# Reading an antibody interface on DDX59, side chain by side chain

The target, from the human probable ATP-dependent RNA helicase DDX59: NVRQIILWVEDPAKKKKLFEILNDKKLFKPPVLVFVDCKLGADLLSEAVQKITGLKSISIHSEKSQIERKNILKGLLEGDYEVVVSTGVLGRGLDLISVRLVVNFDMPSSMDEYVHQIGRVGRLGQNGTAITFINNNSKRLFWDIAKRVKPTGSILPPQLLNSP

The starting antibody Fv: VH: QVQLQESGPGLVKPSQTLSLTCTVSGYTFTDYSIHWVRQAPGQGLEWMGIINPSGGHTSYAQKFKDRLTISKDTSKNQVVLTMTNMDPVDTATYYCARYHSDESGEYFDYWGHGTLVTVSS VL: DIVMTQTPLSLPVTPGEPASISCRASQSVSKYLAWYQQKPGQAPRLLIYDASNRATGIPPRFSGSGYGTDFTLTINNIESEDAAYYFCQQRSDYPLTFGEGTKVEIK

A model of the two together, with the target as the first chain:
């Protein structure tokens, strides 16, 4: 069971909102996995997280070796990293981890990917939270997001609900 | 006030090592990544690599990985490109460029004026 | 590597008229596409970032559109100072890659 929170966040405001989440003692529960959709963005965002918040943060994406990715994920679970910023689904290594908080900094391009990403939270009966930033860039998915999230009782942004 | 300036030799012989320095001013050096981009005469731009603001970690385009090193000296506000085994096809104008990445967007916001490097015997 | 293909490579224009330049990526780059202008002997200048956002100080006659693989830079009401080299650039994947460029010339 995953608490799904959908926030309306325009692209220029996404970094500030992420830092607010990571500094919020009620929301921040390491280990944390943050999903973005470009590799340079992952590298730079992880450095900004460490600089701004002081949390141990690193990026993971396909330009890193298989051994490196395995060690980063192990470090996340063991507390060597509090936040990992990742592009998409990276195969078997990512499928094996369970985290307390997922932040979809970038909304994935499909609902199948969305479901996979939030599935990193709350395994083995633990409660967890998935927070997703959405704006008009993901307009194609608004109906599908509403259908999935509305029954959970979470309040959806009015900008999403009022979209034609 | 933000300035980037490339410096280095204008002429390099084949097989020799090129060393170019990007000196920056007008901003906090560690807040922005620096990329190297080159442009062969009459041709388009080619991204070479990045050095990240903290820690000094680098990524390089695959075609350059075996001979390119990008390093930094924070005390001098300098980024150094070193490329071994230069070939006449490496003749180009070399730019360093600052990459803006904050809440206002992500893009190259300031470029150096470029330095032409000719590889010829 | 993601190949960025620009068309046309050369574009003669008449002041006052619109012009457009196409950029196609060999795979999706999402919104992560920028447009730059480069005049002879000068460093590139950012026009558009993330497909459609005008950079600070760029006149409204410049606009960008597109998502995924197909992108367009439009220059409405061409001015003589717009004669320059224009190129697209993707930031979706390493290595960052640029289009071949389009030379815009006044007829």
């Amino acid at each position: 069971n995953v608490r799904q929170i959908i926030l309306w966040v325009e692209d220029p405001a996404k970094k500030k909102k992420l830092f607010e989440i990571l500094n919020d003692k009620k929301l921040f529960k390491p280990p944390v996995l943050v999903f973005v959709d470009c590799k340079l963005g992952a590298d730079l965002l992880s450095e900004a997280v460490q600089k701004i918040t002081g949390l141990k943060s690193i990026s993971i994406h396909s330009e890193k070796s298989q051994i490196e990715r395995k060690n980063i994920l192990k470090g996340l679970l063991e507390g060597d990293y509090e936040v990992v910023v990742s592009t998409g689904v990276l195969g078997r290594g990512l499928d094996l981890i369970s985290v307390r908080l997922v932040v979809n900094f970038d909304m994935p391009s499909s609902m199948d990917e969305y479901v996979h990403q939030i599935g990193r939270v709350g395994r083995l009966g633990q409660n967890g939270t998935a927070i997703t930033f959405i704006n008009n860039n993901s307009k194609r998915l608004f109906w599908d997001i509403a259908k999935r999230v509305k029954p959970t009782g979470s309040i959806l942004p009015p900008q999403l609900l009022n979209s034609p | 006030q933000v300035q980037l300036q490339e410096s280095g030799p204008g002429l390099v012989k084949p097989s020799q090592t090129l060393s170019l320095t990007c000196t920056v001013s007008g901003y906090t050096f560690t807040d922005y990544s620096i990329h190297w981009v080159r442009q062969a005469p009459g041709q388009g731009l080619e991204w070479m690599g990045i050095i990240n603001p903290s820690g000094g970690h680098t990524s390089y385009a695959q075609k350059f990985k075996d001979r390119l090193t990008i390093s930094k000296d924070t005390s001098k506000n300098q980024v150094v490109l070193t490329m071994t085994n230069m070939d006449p096809v490496d003749t180009a104008t070399y730019y360093c460029a600052r990459y803006h990445s904050d809440e206002s967007g992500e893009y190259f916001d300031y470029w150096g004026h470029g330095t032409l490097v000719t590889v010829s015997s | 590597d993601i190949v960025m293909t620009q068309t046309p490579l050369s574009l003669p224009v008449t002041p006052g008229e619109p012009a457009s330049i196409s950029c196609r990526a060999s795979q999706s780059v999402s919104k992560y596409l920028a447009w730059y202008q480069q005049k002879p002997g000068q460093a590139p200048r950012l026009l558009i970032y993330d497909a459609s956002n005008r950079a600070t100080g760029i006149p409204p006659r410049f606009s960008g559109s597109g998502y995924g693989t197909d992108f367009t830079l439009t220059i409405n009401n061409i001015e003589s100072e717009d004669a320059a080299y224009y190129f697209c650039q993707q930031r979706s994947d390493y290595p960052l890659t640029f289009g071949e460029g389009t030379k815009v010339e006044i007829k």

Numbering runs sequentially along each chain. Antibody residues are marked heavy or light, and the rest belong to the target. Every structure here is predicted, and each gain or loss in binding is computed from those models, with nothing measured.

The site centres on a target helix that exposes two leucines, Leu40 and Leu44, among the charged Lys39, Asp43, Glu47 and Lys51. Another helix contributes Asp11 and Lys15, while loops supply Asp37, Cys38 and Glu63.

## Heavy CDR3 and light CDR3

The first design puts aspartate in place of heavy Glu106 and glutamine in place of light Arg91. The glutamate forms a salt bridge with target Lys15, and the arginine only grazes Cys38. The result is a large predicted loss against the start. The complex cannot be modelled reliably, leaving no new contacts to read. Aspartate is one carbon shorter and may struggle to reach the lysine, but either change could be responsible.

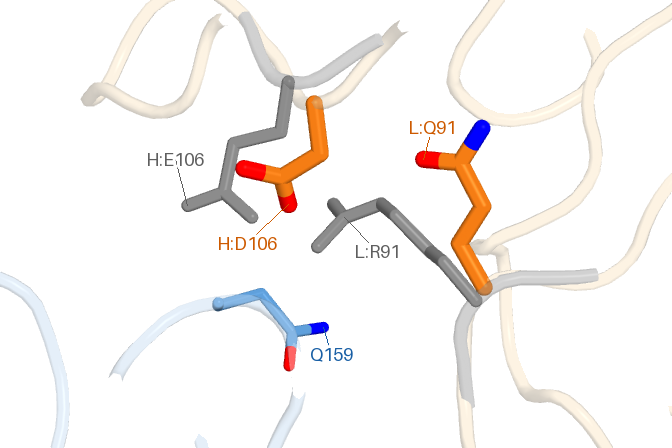
Aspartate at heavy 106 and glutamine at light 91, with the old binder laid onto the new pose, old side chains in gray, new ones in orange and target Gln159 in blue. Only one of the repeated predictions is pictured each time, with dashes for its possible hydrogen bonds; some don't hold up in repeat predictions, and the text doesn't count them.

The next design again has aspartate in place of heavy Glu106, this time with lysine in place of light Arg91. It too brings a large predicted loss and an uncertain placement, so the start remains the running best. Keeping both charges is evidently not enough. Suspicion falls on the shared aspartate, although both designs also remove the arginine.

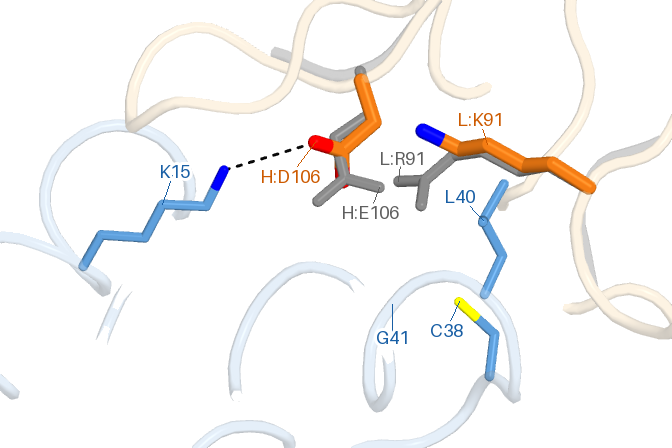
Aspartate at heavy 106 and lysine at light 91, with target Lys15, Cys38, Leu40 and Gly41.

## Around the two leucines

Now tyrosine goes in place of heavy Ser33 in CDR1, and valine in place of heavy Tyr99 in CDR3. The serine just brushes target Leu44, whereas the old tyrosine rests on both leucines. The pair gives a predicted gain and becomes the running best. Heavy Tyr33 lies against Leu40, Asp43 and Leu44 and hydrogen bonds to the Asp43 backbone, while the valine hardly reaches the leucines. The new ring plausibly takes over covering this hydrophobic patch, though the two effects cannot be separated.

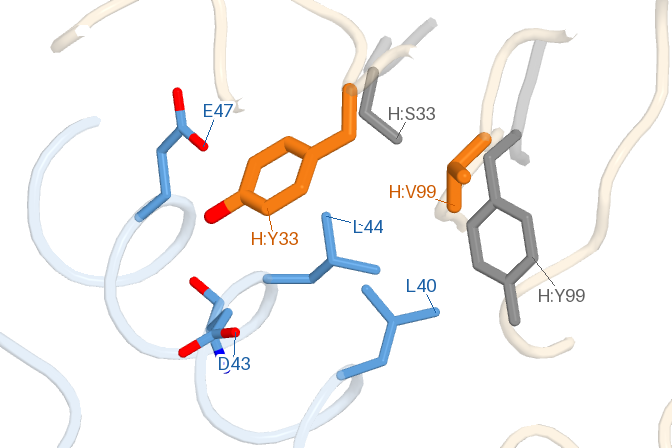
Tyrosine at heavy 33 and valine at heavy 99, with target Leu40, Asp43, Leu44 and Glu47.

Methionine in place of heavy Val99 lengthens a side chain that only skims the leucines. Predicted binding is essentially unchanged, and valine stays. Methionine does reach Leu40, but the salt bridge from heavy Asp31 to target Lys51 disappears, perhaps cancelling any benefit.

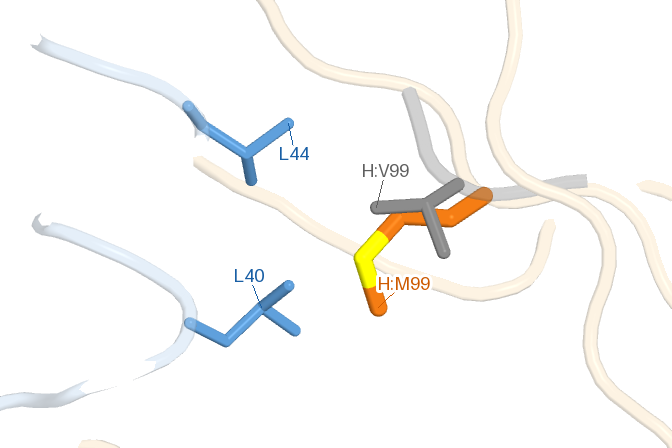
Methionine at heavy 99 beside target Leu40 and Leu44.

Phenylalanine in place of heavy Val99 brings a ring to the same loose contact. This is a predicted loss, even though the ring meets both leucines. The contacts do not explain it; possibly a rigid aromatic group fits awkwardly with heavy Tyr33 on the same patch.

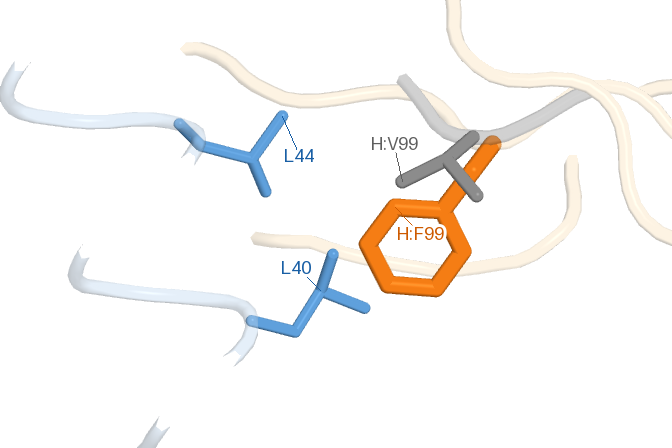
Phenylalanine at heavy 99 beside target Leu40 and Leu44.

Further along the loop, aspartate goes in place of heavy Ser101, which hydrogen bonds to target Lys15. A predicted loss follows. The aspartate makes a salt bridge with Lys15, but heavy Glu106 loses its own, heavy Asp31 parts from Lys51, and heavy Tyr33 comes off Leu40. The two acids may be competing for one lysine and shifting their neighbours.

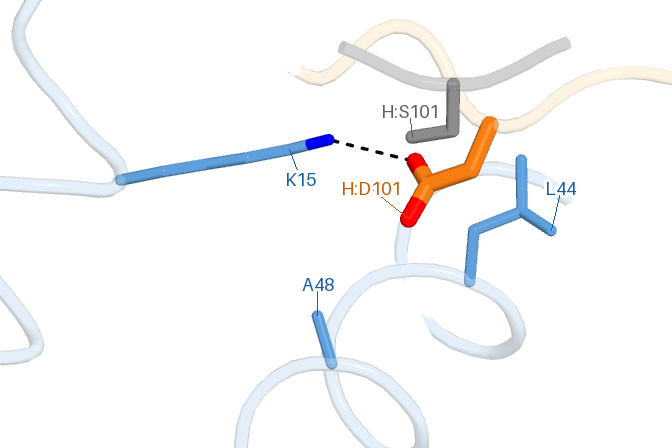
Aspartate at heavy 101, with target Lys15, Leu44 and Ala48.

Leucine in place of heavy Val99 adds one carbon where valine makes only glancing contact. The design earns a predicted gain and is the new running best. Heavy Leu99 sits against both Leu40 and Leu44. Shape seems to decide this position: valine falls short, methionine engages one leucine, and phenylalanine engages both but may be too bulky.

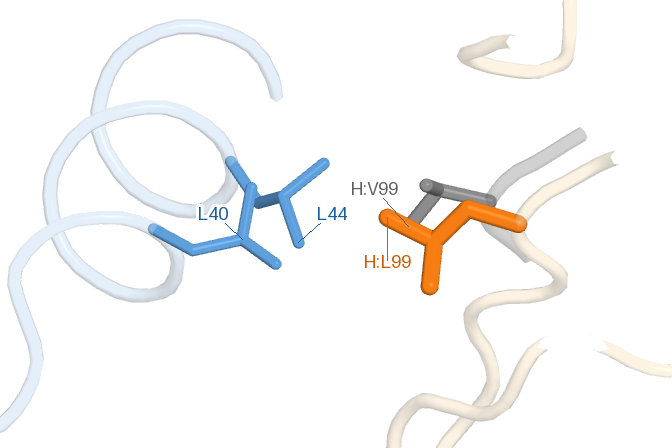
Leucine at heavy 99 beside target Leu40 and Leu44.

## Heavy CDR1 along the helix

In the running best, heavy Tyr33 lies on Leu40, Leu44 and Glu47 and hydrogen bonds to that glutamate, while light Arg91 now leans on Leu40. The next design has tryptophan in place of heavy Tyr33 and alanine in place of light Arg91. The predicted loss is large, with no trustworthy model of the complex. Either the bigger ring or the missing arginine could be the cause.

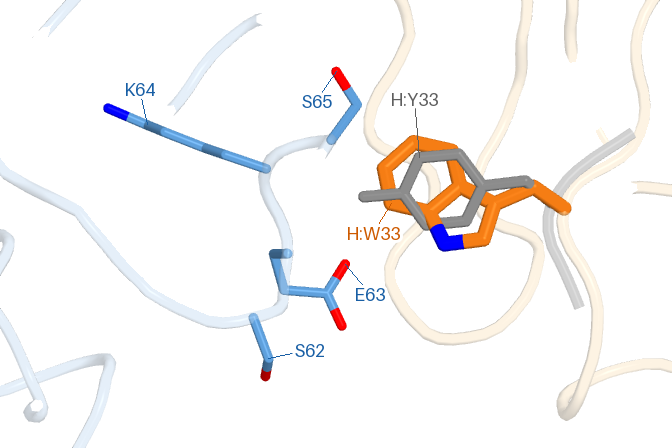
Tryptophan at heavy 33, with the old binder laid onto the new pose and target Ser62, Glu63, Lys64 and Ser65 drawn.

Another design puts asparagine in place of heavy Tyr33 and glutamine in place of heavy Asp31, which here is only marginally in touch with Lys51. It suffers a large predicted loss. The glutamine is just as marginal, and the asparagine scarcely reaches Leu44 and Glu47. Losing the ring's cover over the helix is the likelier cause, though removing a negative charge near Lys51 may contribute.

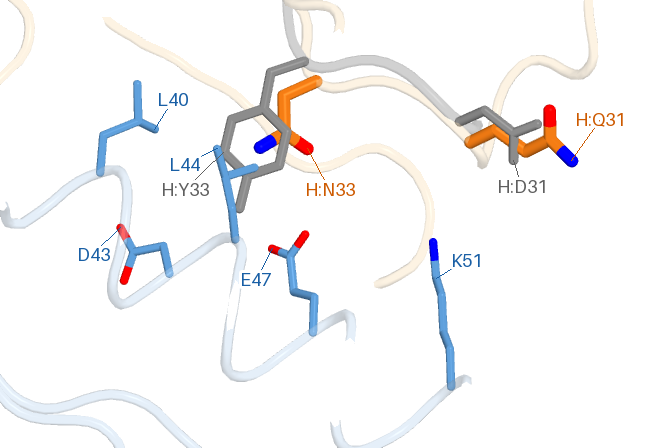
Asparagine at heavy 33 and glutamine at heavy 31, with target Leu40, Asp43, Leu44, Glu47 and Lys51.

Tryptophan in place of heavy Tyr33 returns, now with arginine in place of light Lys31, the CDR1 residue that forms a salt bridge with target Asp11. Predicted binding holds level, and neither change is kept. Tryptophan covers both leucines and preserves the hydrogen bond to Glu47. The arginine pairs with target Asp11 and Asp106 but also approaches the like-charged Lys14.

Since tryptophan is tolerated here, its earlier large loss points toward the alanine at light 91. Every design that replaces light Arg91 has lost its reliable placement, so this residue may support the loops in ways its modest target contacts do not show.

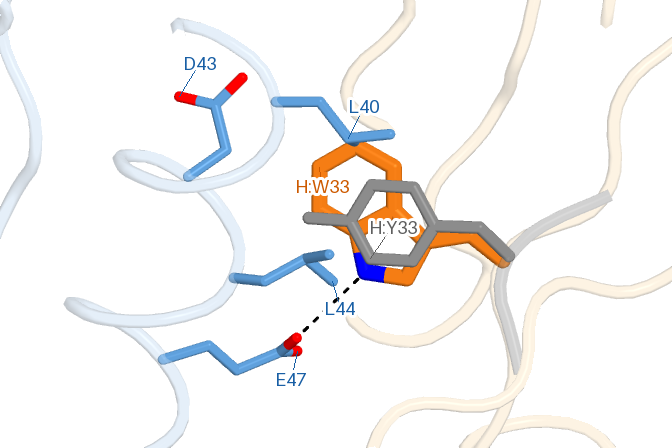
Tryptophan at heavy 33, with target Leu40, Asp43, Leu44 and Glu47.

## The rim at Asp37, Lys39 and Glu63

Next come lysine in place of light Ser30 in CDR1 and tryptophan in place of light Ser92 in CDR3. The first serine hydrogen bonds to target Asp37, and the second shares a backbone hydrogen bond with Lys39. Together the changes yield a predicted gain, and both enter the running best.

The lysine forms a salt bridge with Asp37 and a hydrogen bond to the backbone of target Met107, while the tryptophan settles against Asp37. Charge pairing and added surface contact probably outweigh some packing lost nearby, though neither change can be credited alone.

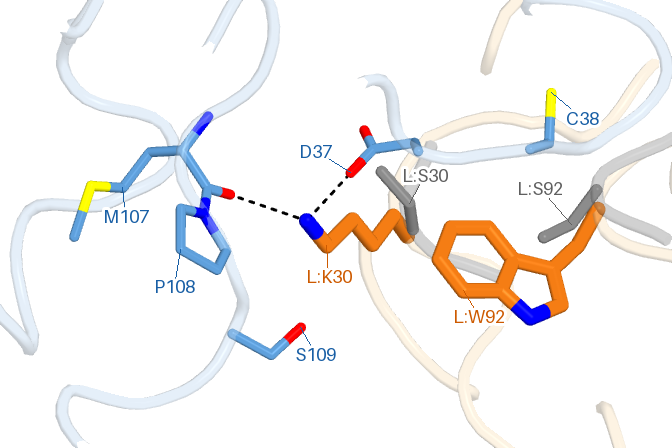
Lysine at light 30 and tryptophan at light 92, with target Asp37, Cys38, Met107, Pro108 and Ser109.

The following design has lysine in place of heavy Glu103 and tryptophan in place of light Tyr32. The glutamate, in CDR3, hovers by target Asp11, Pro12 and Lys15; the tyrosine rests on Asp37 and hydrogen bonds to it. The outcome is a predicted loss. Tryptophan keeps those contacts and adds Cys38, and the lysine meets Pro12, so the direct contacts offer little explanation. A positive charge near Lys15 may be unwelcome, and light Tyr67 also loses contact with target Asn137.

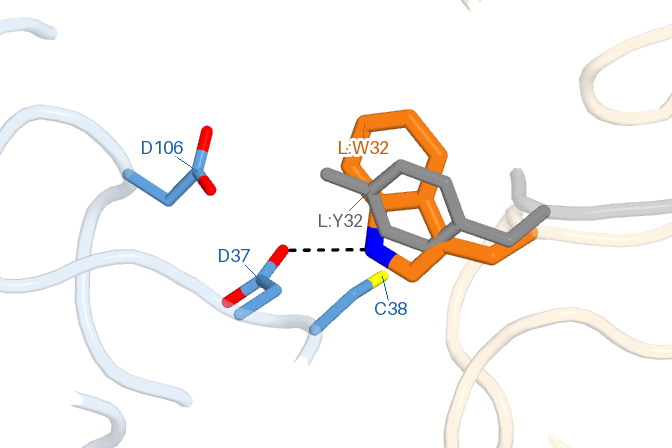
Tryptophan at light 32, with target Asp37, Cys38 and Asp106.

Histidine then goes in place of heavy Ser59, a CDR2 residue hydrogen bonded to target Glu63, and lysine in place of light Asp93, the salt-bridge partner of Lys39. This produces a large predicted loss. The histidine makes only faint contacts, and the new lysine lies against Lys39. Turning attraction into repulsion is a likely cause, with the lost hydrogen bond possibly adding to it.

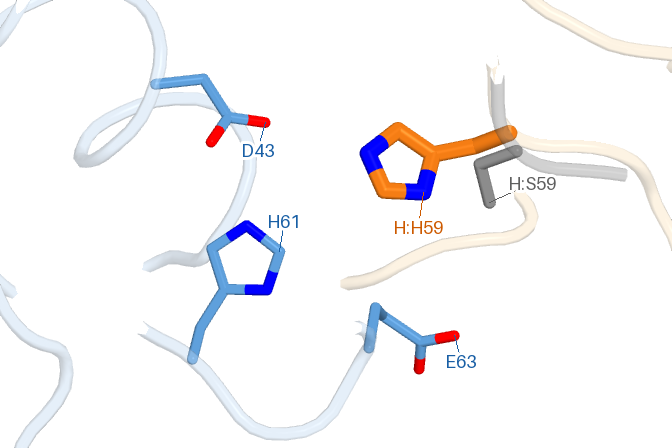
Histidine at heavy 59, with target Asp43, His61 and Glu63.

Aspartate in place of heavy Glu103 shortens the acid loosely facing Lys15, and arginine in place of light Lys30 enlarges the partner of Asp37. The prediction shows neither gain nor loss, so the running best stands. The aspartate stays peripheral and the arginine repeats the bonds to Asp37 and Met107, suggesting that either long, positive side chain serves.

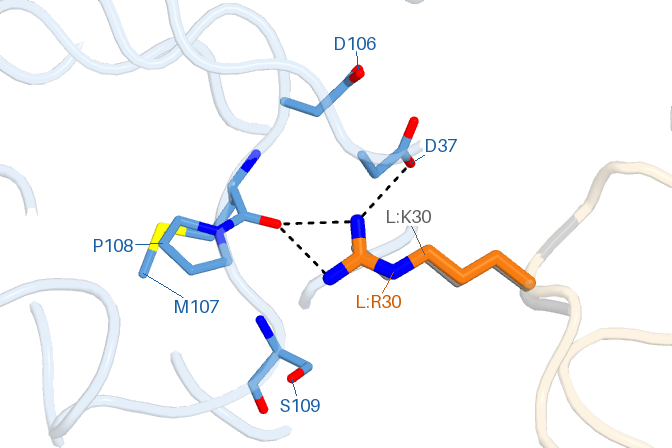
Arginine at light 30, with target Asp37, Asp106, Met107, Pro108 and Ser109.

## The whole interface

The best design overall carries heavy Tyr33, heavy Leu99, light Lys30 and light Trp92. It shows a large predicted gain over the start, and its interface is modelled with confidence.

Its sequence: VH: QVQLQESGPGLVKPSQTLSLTCTVSGYTFTDYYIHWVRQAPGQGLEWMGIINPSGGHTSYAQKFKDRLTISKDTSKNQVVLTMTNMDPVDTATYYCARLHSDESGEYFDYWGHGTLVTVSS VL: DIVMTQTPLSLPVTPGEPASISCRASQSVKKYLAWYQQKPGQAPRLLIYDASNRATGIPPRFSGSGYGTDFTLTINNIESEDAAYYFCQQRWDYPLTFGEGTKVEIK

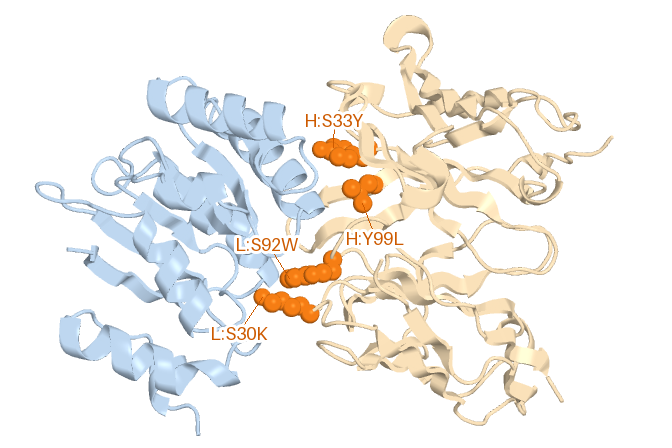
The final complex, with the target pale blue, the antibody pale orange and side chains that differ from the start as orange spheres.

At the centre of this site, the predictions favor well-fitted cover for Leu40 and Leu44. That means leucine at heavy 99 and, at heavy 33, an aromatic ring that can also hydrogen bond to Glu47. Around the rim they favor complementary charges: lysine or arginine at light 30 and 31 for Asp37 and Asp11, aspartate at light 93 for Lys39, and glutamate at heavy 106 for Lys15. Light Tyr32 and Trp92 add packing at Asp37, and small serines at heavy 59 and 101 supply hydrogen bonds.

The predictions argue against phenylalanine at heavy 99 and an extra acid at heavy 101. Paired changes suggest, less directly, avoiding a small polar residue at heavy 33, a positive charge facing Lys39 or Lys15, and replacement of light Arg91.